User: What surface of the target does this antibody Fv cover?

Target, a nuclear transport factor 2 family protein from Actinomycetes: MATSTPTARTDIAAALTDLLLTPGLELTEAVERHFAPDYRQRTDGRWDDRDEFMAHIAHLRTIVAGGSVQVLDEVAQGDRYADRHIIDVAKTDGSTVRTEVYLFGEFAPDGRFRRIEEATLMIEGADADRNLGSAR

Starting binder: VH: EVQLQQSGPELVRPGASMKISCKASGYDFEFFNMNWVKQSHGKNLEWIGLIRPFSDKTSYNQKFKGKATLTVDKSSSTAYMELLSLTSEDSAVYYCARRDWDYWIGDDSAYWGQGTTLTVSS VL: QAVVTQESALTTSPGETVTLTCRSSTGAITREDGPNWVQEKPDHLFTGLIGGTSIRTPGVPARFSGSLIGDKAALTITGAQTEDEAIYFCALDHDKRWVFGGGTKLTVL

In silico complex, binder last:
Amino acid sequence: MATSTPTARTDIAAALTDLLLTPGLELTEAVERHFAPDYRQRTDGRWDDRDEFMAHIAHLRTIVAGGSVQVLDEVAQGDRYADRHIIDVAKTDGSTVRTEVYLFGEFAPDGRFRRIEEATLMIEGADADRNLGSAR
Amino acid sequence: EVQLQQSGPELVRPGASMKISCKASGYDFEFFNMNWVKQSHGKNLEWIGLIRPFSDKTSYNQKFKGKATLTVDKSSSTAYMELLSLTSEDSAVYYCARRDWDYWIGDDSAYWGQGTTLTVSS
Amino acid sequence: QAVVTQESALTTSPGETVTLTCRSSTGAITREDGPNWVQEKPDHLFTGLIGGTSIRTPGVPARFSGSLIGDKAALTITGAQTEDEAIYFCALDHDKRWVFGGGTKLTVL
Repeated sequence: MATSTPTARTDIAAALTDLLLTPGLELTEAVERHFAPDYRQRTDGRWDDRDEFMAHIAHLRTIVAGGSVQVLDEVAQGDRYADRHIIDVAKTDGSTVRTEVYLFGEFAPDGRFRRIEEATLMIEGADADRNLGSAR
Repeated sequence: EVQLQQSGPELVRPGASMKISCKASGYDFEFFNMNWVKQSHGKNLEWIGLIRPFSDKTSYNQKFKGKATLTVDKSSSTAYMELLSLTSEDSAVYYCARRDWDYWIGDDSAYWGQGTTLTVSS
Repeated sequence: QAVVTQESALTTSPGETVTLTCRSSTGAITREDGPNWVQEKPDHLFTGLIGGTSIRTPGVPARFSGSLIGDKAALTITGAQTEDEAIYFCALDHDKRWVFGGGTKLTVL
């Protein structure tokens, strides 16, 4: 039986850690490390290209003081990827947020993410209360 | 402390062009989109377009294609809007604005310049 | 392109609760429309109040809240104050394009 060597691929937890939880790592370096030049992301129905994605991360970096990432389920085959993970964030104002993320992704040939489509569910924080209130 | 400081009011003649500046401070200018908005007759707001400083890419409301040109100077953290072939219809207050939206943490903020009044008069 | 409709004017009194609404011609407003609210005070002073349907901009008083009610986005001022007299704009964010409503003039007597 012939098997292919697995393509080296980005670890989602390492990527999110470099984006938000690694003090002193330049944003452009963090993004270059894990995301392809043609990266685009769809979050809760909104598409961002790579520049817009960097803008969102830059904003998050001004309010995140710390946190953790926990991958709960993860599947990859070829260039296709899917996971369920939790992001826990401590904000600079002392508050905390816990968000569950469900995503499907695609790797570029070099193993960086080329596309992610995701849905988010805030479990704890202001948006969790907002989501309950907005139902009525 | 995000601040957007616009250039002062302008009185121009029909047919001229003019450029409004928006100097940004308090954040990493190149990573945030800059939007431009027209307020006609003191009330109605229309989105003109945006520019992404990192890449210089622009997106325009179709109504303003050919009328407005958006540029940035990253070294001075300044966005510019040039308005061409001015008519009395272009008399308005113009704003630069930055809006953030976070898809993981749910933070959303908006910052507006103080406005630049443009009067087009013969 | 969507047409965003707001009440042209509302009157309230100090201490009262007032709700401003925002409707889209293309259908029910959802969180994906990114409804947000901006306050304009005299001398063209614009202040972002609510983004992402219900997220209060830091520094905005707690009496301001945003929500979705039926097919509309809503801005509720609980315990209106005289300084809340202003024009309030609703805006939708459709793929980075902003579509504004006509604004609601709120009078606080």

Expert: It covers the helix from D51 to I63 and a strand and loop around R46, while its heavy-chain CDR3 reaches a hydrophobic pocket lined by L16, L20 and I87. H: and L: mark heavy- and light-chain residues, target residues have no prefix, and numbering is sequential along each chain. Every structure and outcome here is a computed prediction, with no laboratory measurement behind it.

User: H:F31 touches L27, T28 and A58, H:W101 meets R46 and H56, and H:W104 fills the pocket. Would H:F31K/H:W101F/H:W104I strengthen binding?

Expert: No, predicted binding weakens greatly, and no reliable pose emerges. Shrinking both tryptophans and putting charge on a nonpolar contact could each contribute.

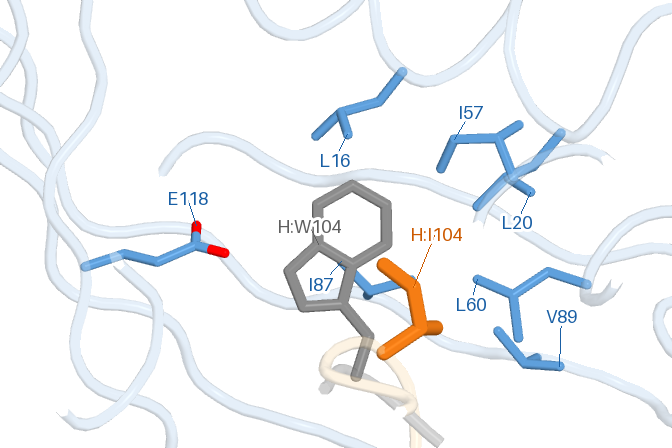
H:W104I near L16, L20, I87 and E118, with the old side chain gray, the new one orange and target residues blue. Here and below, any dashes link polar atoms that lie close in one sampled model; the description keeps to bonds found in a majority of the models.

User: H:Y103 lies against T43 and H56, H:K57 grazes D51, and L:S54 has no lasting contact. Would H:K57H/H:W101D/H:Y103L/L:S54D bind better or worse?

Expert: Far worse, by prediction, with its placement uncertain. Losing the aromatic rings beside H56 is a plausible cause.

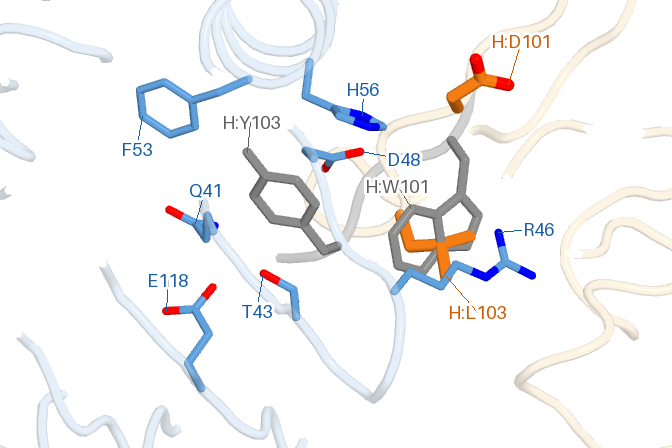
H:Y103L and H:W101D near T43, R46 and H56, laid onto the parent's pose.

User: H:F54 rests on T28 and M54, and H:G106 skims M122 and D127. Does H:F54V/H:G106I/L:S54T compromise binding?

Expert: Yes, the model ranks it lower. H:I106 settles against M122 and L:T54 stays free, but H:V54 meets only D51, probably being too short for the ring's old partners. L:E32 also loses its backbone hydrogen bond to R46.

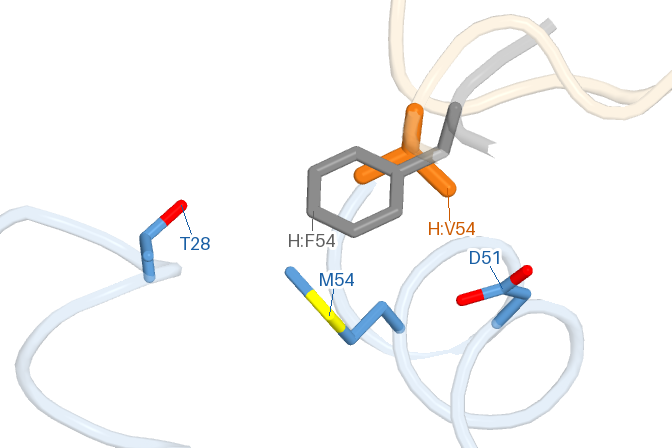
H:F54V with T28, D51 and M54.

User: L:K96 forms salt bridges with D48 and E52 and a hydrogen bond to W47's backbone. Does H:F31L/H:F54I/L:K96G raise, lower or preserve binding?

Expert: It lowers predicted binding sharply, leaving no trustworthy pose. Glycine cannot supply lysine's polar links, and both phenylalanine rings go too, so the blame may be shared.

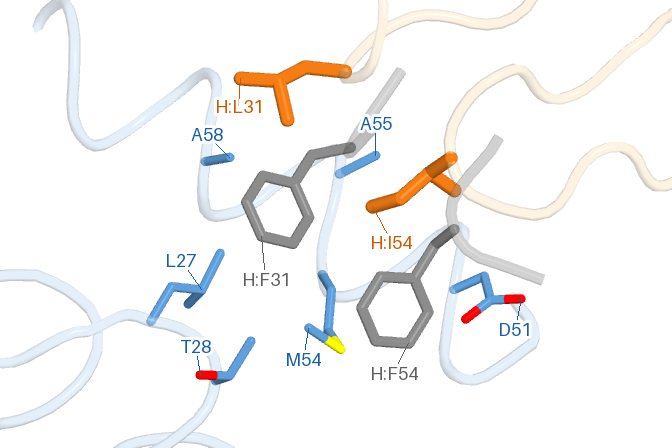
H:F31L and H:F54I near L27, T28, M54 and A58.

User: L:R31 and L:D93 both brush R46. With H:Y103 changed too, how would affinity compare for H:Y103R/L:R31K/L:D93H?

Expert: Expected affinity is lower. H:R103 bonds with T43, D48 and G133, L:K31 reaches L132, and L:H93 makes no stable contact. The binder shifts and H:R52 loses its salt bridge with D49, so the gains seem to come at a cost.

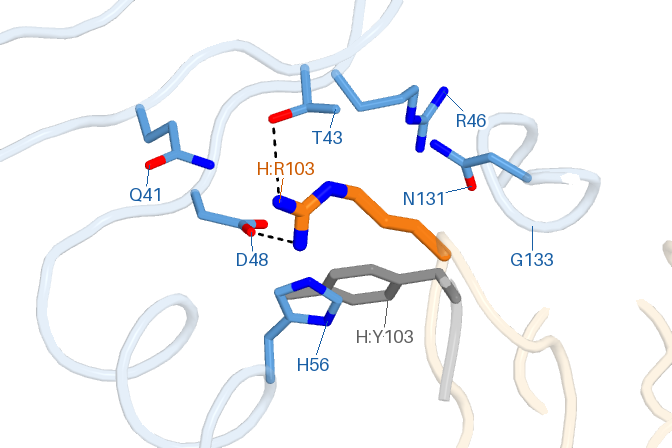
H:Y103R with T43, D48 and H56, the old binder laid onto the new pose.

User: H:W104 also hydrogen-bonds to E118 and, through its backbone, T99, while L:G34 grazes R46. Would H:Y103S/H:W104F/L:G34E tighten binding?

Expert: No, it is predicted to weaken. L:E34 pairs with R46 in a shifted pose, but H:S103 disengages and H:F104 keeps only L60 and I87. Phenylalanine likely underfills the pocket, and it has no ring NH to offer E118.

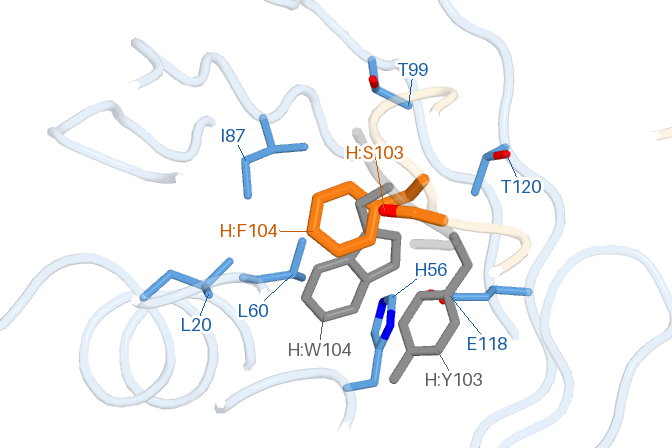
H:W104F and H:Y103S near L20, H56, I87 and E118.

User: L:D95 lightly touches W47. Is H:F54L/H:Y103R/L:D95G better or worse than the parent sequence?

Expert: Worse, in the model. H:L54 keeps only M54, H:R103 keeps only T43, and L:G95 is out of contact. The pose moves, and H:W104 loses I87, T99 and E118, suggesting that tyrosine helps seat its neighbour.

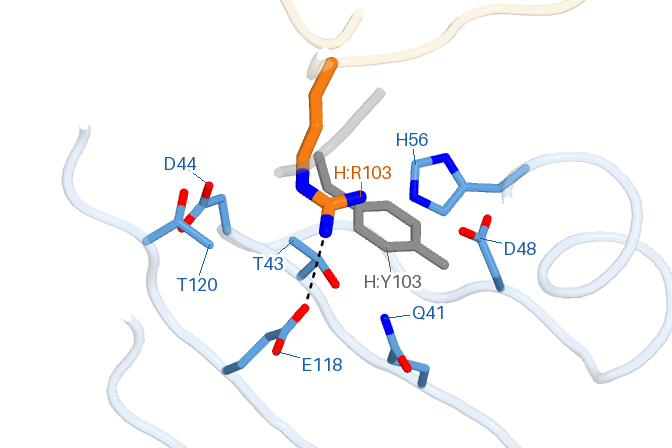
H:Y103R with Q41, T43 and H56.

User: H:D108 has no regular partner, L:E32 touches G45 and bonds to R46, and L:K96 holds D48 and E52. Does H:D108A/L:E32A/L:K96H compromise binding?

Expert: It doesn't; predicted binding strengthens, and this mutant becomes the parent sequence. H:A108 stays free and L:A32 keeps G45. L:H96 lies against R46 and E52 and hydrogen-bonds to D48, while L:D95 gains W47's backbone, though H:W104 loses its bond to E118. A mostly neutral ring may sit beside R46 more comfortably than lysine, but no replacement is tested alone.

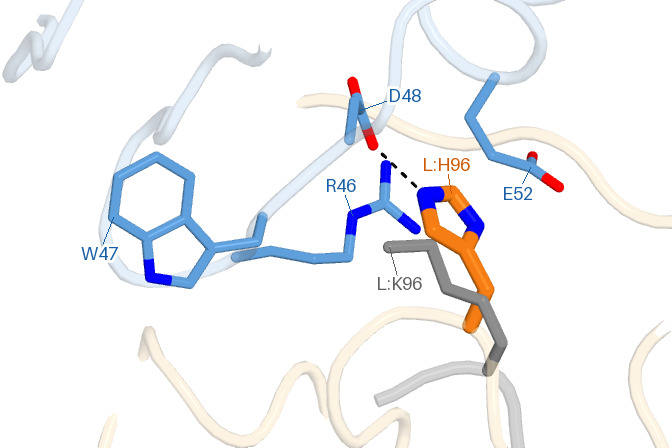
L:K96H with R46, W47, D48 and E52.

User: L:A32 and L:H96 now hold those contacts, and H:G106 skims K91, M122 and D127. Does H:G106N/L:A32L/L:H96K raise, lower or preserve binding?

Expert: It lowers computed binding greatly. L:K96 regains its salt bridges, but L:D95 loses W47, L:L32 leaves G45, and H:N106 makes only glancing contact. Those salt bridges apparently cannot offset the other changes.

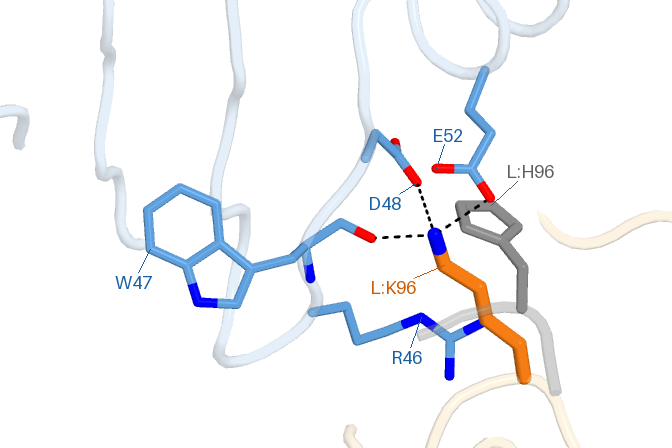
L:H96K with R46, W47, D48 and E52.

User: H:F32 covers A58 and H59, L:R56 is near the like-charged R130, and L:D95 bonds to W47. What affinity is expected for H:F32Y/L:R56Y/L:D95G?

Expert: Much lower predicted affinity, with no dependable pose. Losing the W47 bond or crowding the helix with a hydroxyl might outweigh any relief from charge repulsion.

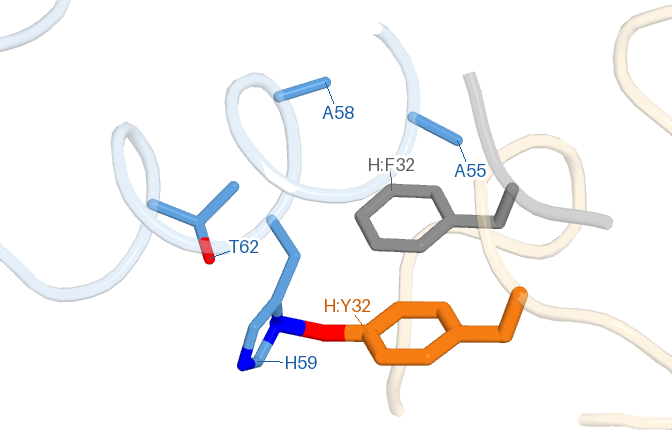
H:F32Y near A55, A58 and H59.

User: H:F31 now touches L27 and A58, H:D102 hydrogen-bonds to H56, and H:I105 meets L60, I63, V89 and K91. Would H:F31Y/H:D102L/H:I105V strengthen binding?

Expert: Yes, predicted binding improves, making this the parent sequence. H:Y31 adds T28 and M54, H:L102 spans H56, H59 and L60, and H:V105 keeps L60, I63 and a backbone bond to K91. H:D100 also pairs with R46. Leucine plausibly suits this partly nonpolar helix face better than aspartate.

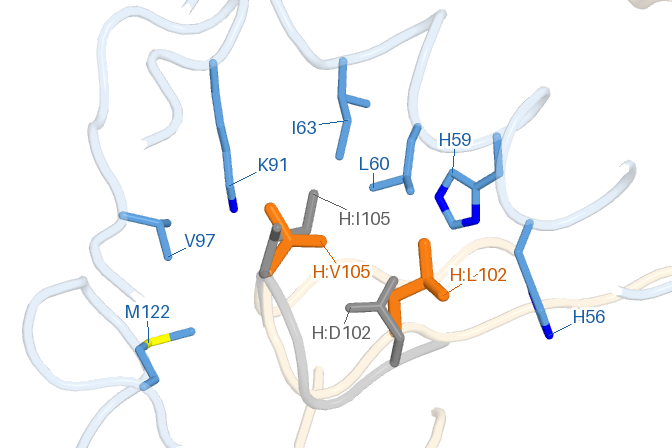
H:I105V and H:D102L with H56, H59, L60, I63 and K91.

User: H:F32 touches A55, A58 and H59, H:N33 bonds to E52, H:D107 meets H59 and I63, and L:G34 is now free. Is H:F32L/H:N33K/H:D107E/L:G34H better or worse?

Expert: Better, by prediction, so it becomes the parent sequence. In a shifted pose, H:E107 forms a salt bridge with K91, probably helped by its longer reach, and L:H34 hydrogen-bonds to D44's backbone. H:L32 keeps only H59 and H:K33 sits near the positive R46, so not every replacement necessarily helps.

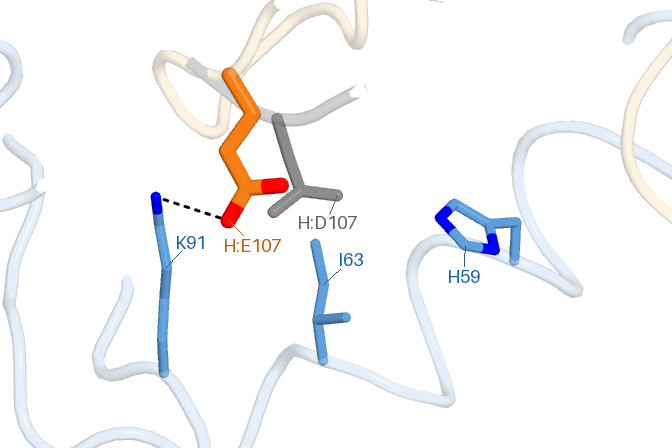
H:D107E with H59, I63 and K91.

User: H:Y31 now touches A58 and H59, H:L32 touches H59, and L:H96 engages R46, W47 and D48. Does H:Y31F/H:L32F/L:H96K compromise binding?

Expert: Yes, severely, according to the model. H:F31 keeps only A58 and H:F32 stays on H59, while L:K96 trades histidine's contacts for a salt bridge with E52. H:W101 also loses its backbone bond to R46. This again hints that histidine fits better, although lysine never returns alone.

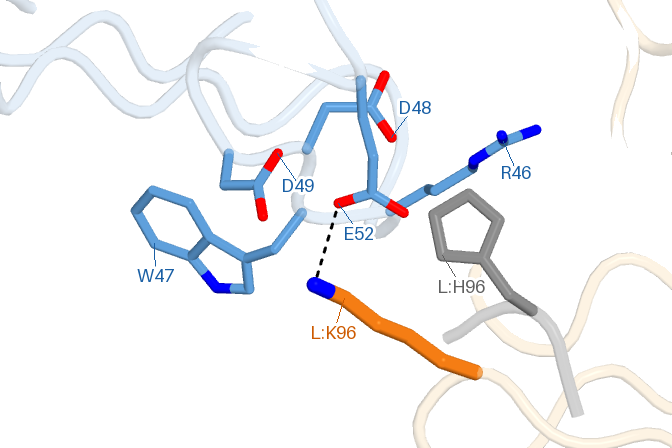
L:H96K with R46, W47, D48 and E52.

User: H:S55 touches D51, H:L32 and H:L102 lie along the helix, and H:W104 occupies the pocket. Does H:L32H/H:S55T/H:L102F/H:W104N raise, lower or preserve binding?

Expert: Predicted binding falls steeply, and the pose cannot be resolved. A small, polar asparagine in the hydrophobic pocket is the likeliest culprit.

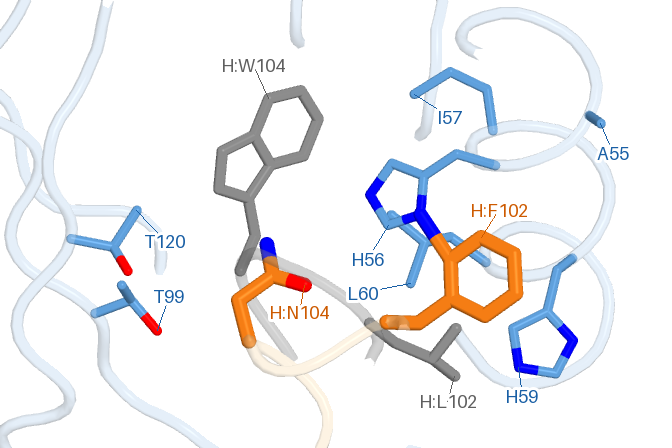
H:W104N and H:L102F near H56, I57, L60 and T99.

User: Which design comes out best overall?

Expert: The one carrying H:F31Y/H:F32L/H:N33K/H:D102L/H:I105V/H:D107E/H:D108A/L:E32A/L:G34H/L:K96H. It is predicted to bind far better than the starting binder, with a confidently modelled interface.

Its sequence: VH: EVQLQQSGPELVRPGASMKISCKASGYDFEYLKMNWVKQSHGKNLEWIGLIRPFSDKTSYNQKFKGKATLTVDKSSSTAYMELLSLTSEDSAVYYCARRDWLYWVGEASAYWGQGTTLTVSS VL: QAVVTQESALTTSPGETVTLTCRSSTGAITRADHPNWVQEKPDHLFTGLIGGTSIRTPGVPARFSGSLIGDKAALTITGAQTEDEAIYFCALDHDHRWVFGGGTKLTVL

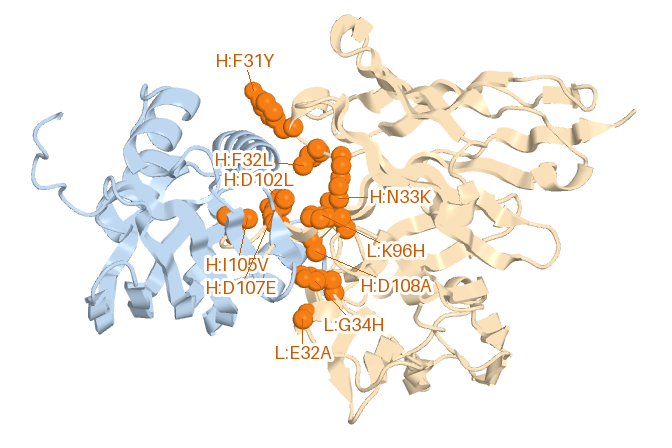
The whole final complex, with the target pale blue, the binder pale orange and side chains that differ from the start as orange spheres.

User: What does this target want from a binder?

Expert: The predictions favor tryptophan at H:104, filling the pocket of L16, L20, I57 and I87 and bonding to T99 and E118. They favor aromatic rings at H:W101 beside R46, H:Y103 against T43 and H56, and H:F54 against M54. Along the helix around H59 and L60, the best design uses H:Y31 and the aliphatic H:L32, H:L102 and H:V105.

The rim appears to want well-placed polar groups: L:H96 among R46, W47 and D48, L:D95 at W47's backbone, L:H34 at D44's backbone, and H:E107 opposite K91.

The predictions argue against shrinking H:W104, stripping the rings from H:54, H:101 or H:103, putting glycine at L:95, or restoring lysine at L:96 for its salt bridges. Because every mutant combines replacements, each single-position preference remains an inference.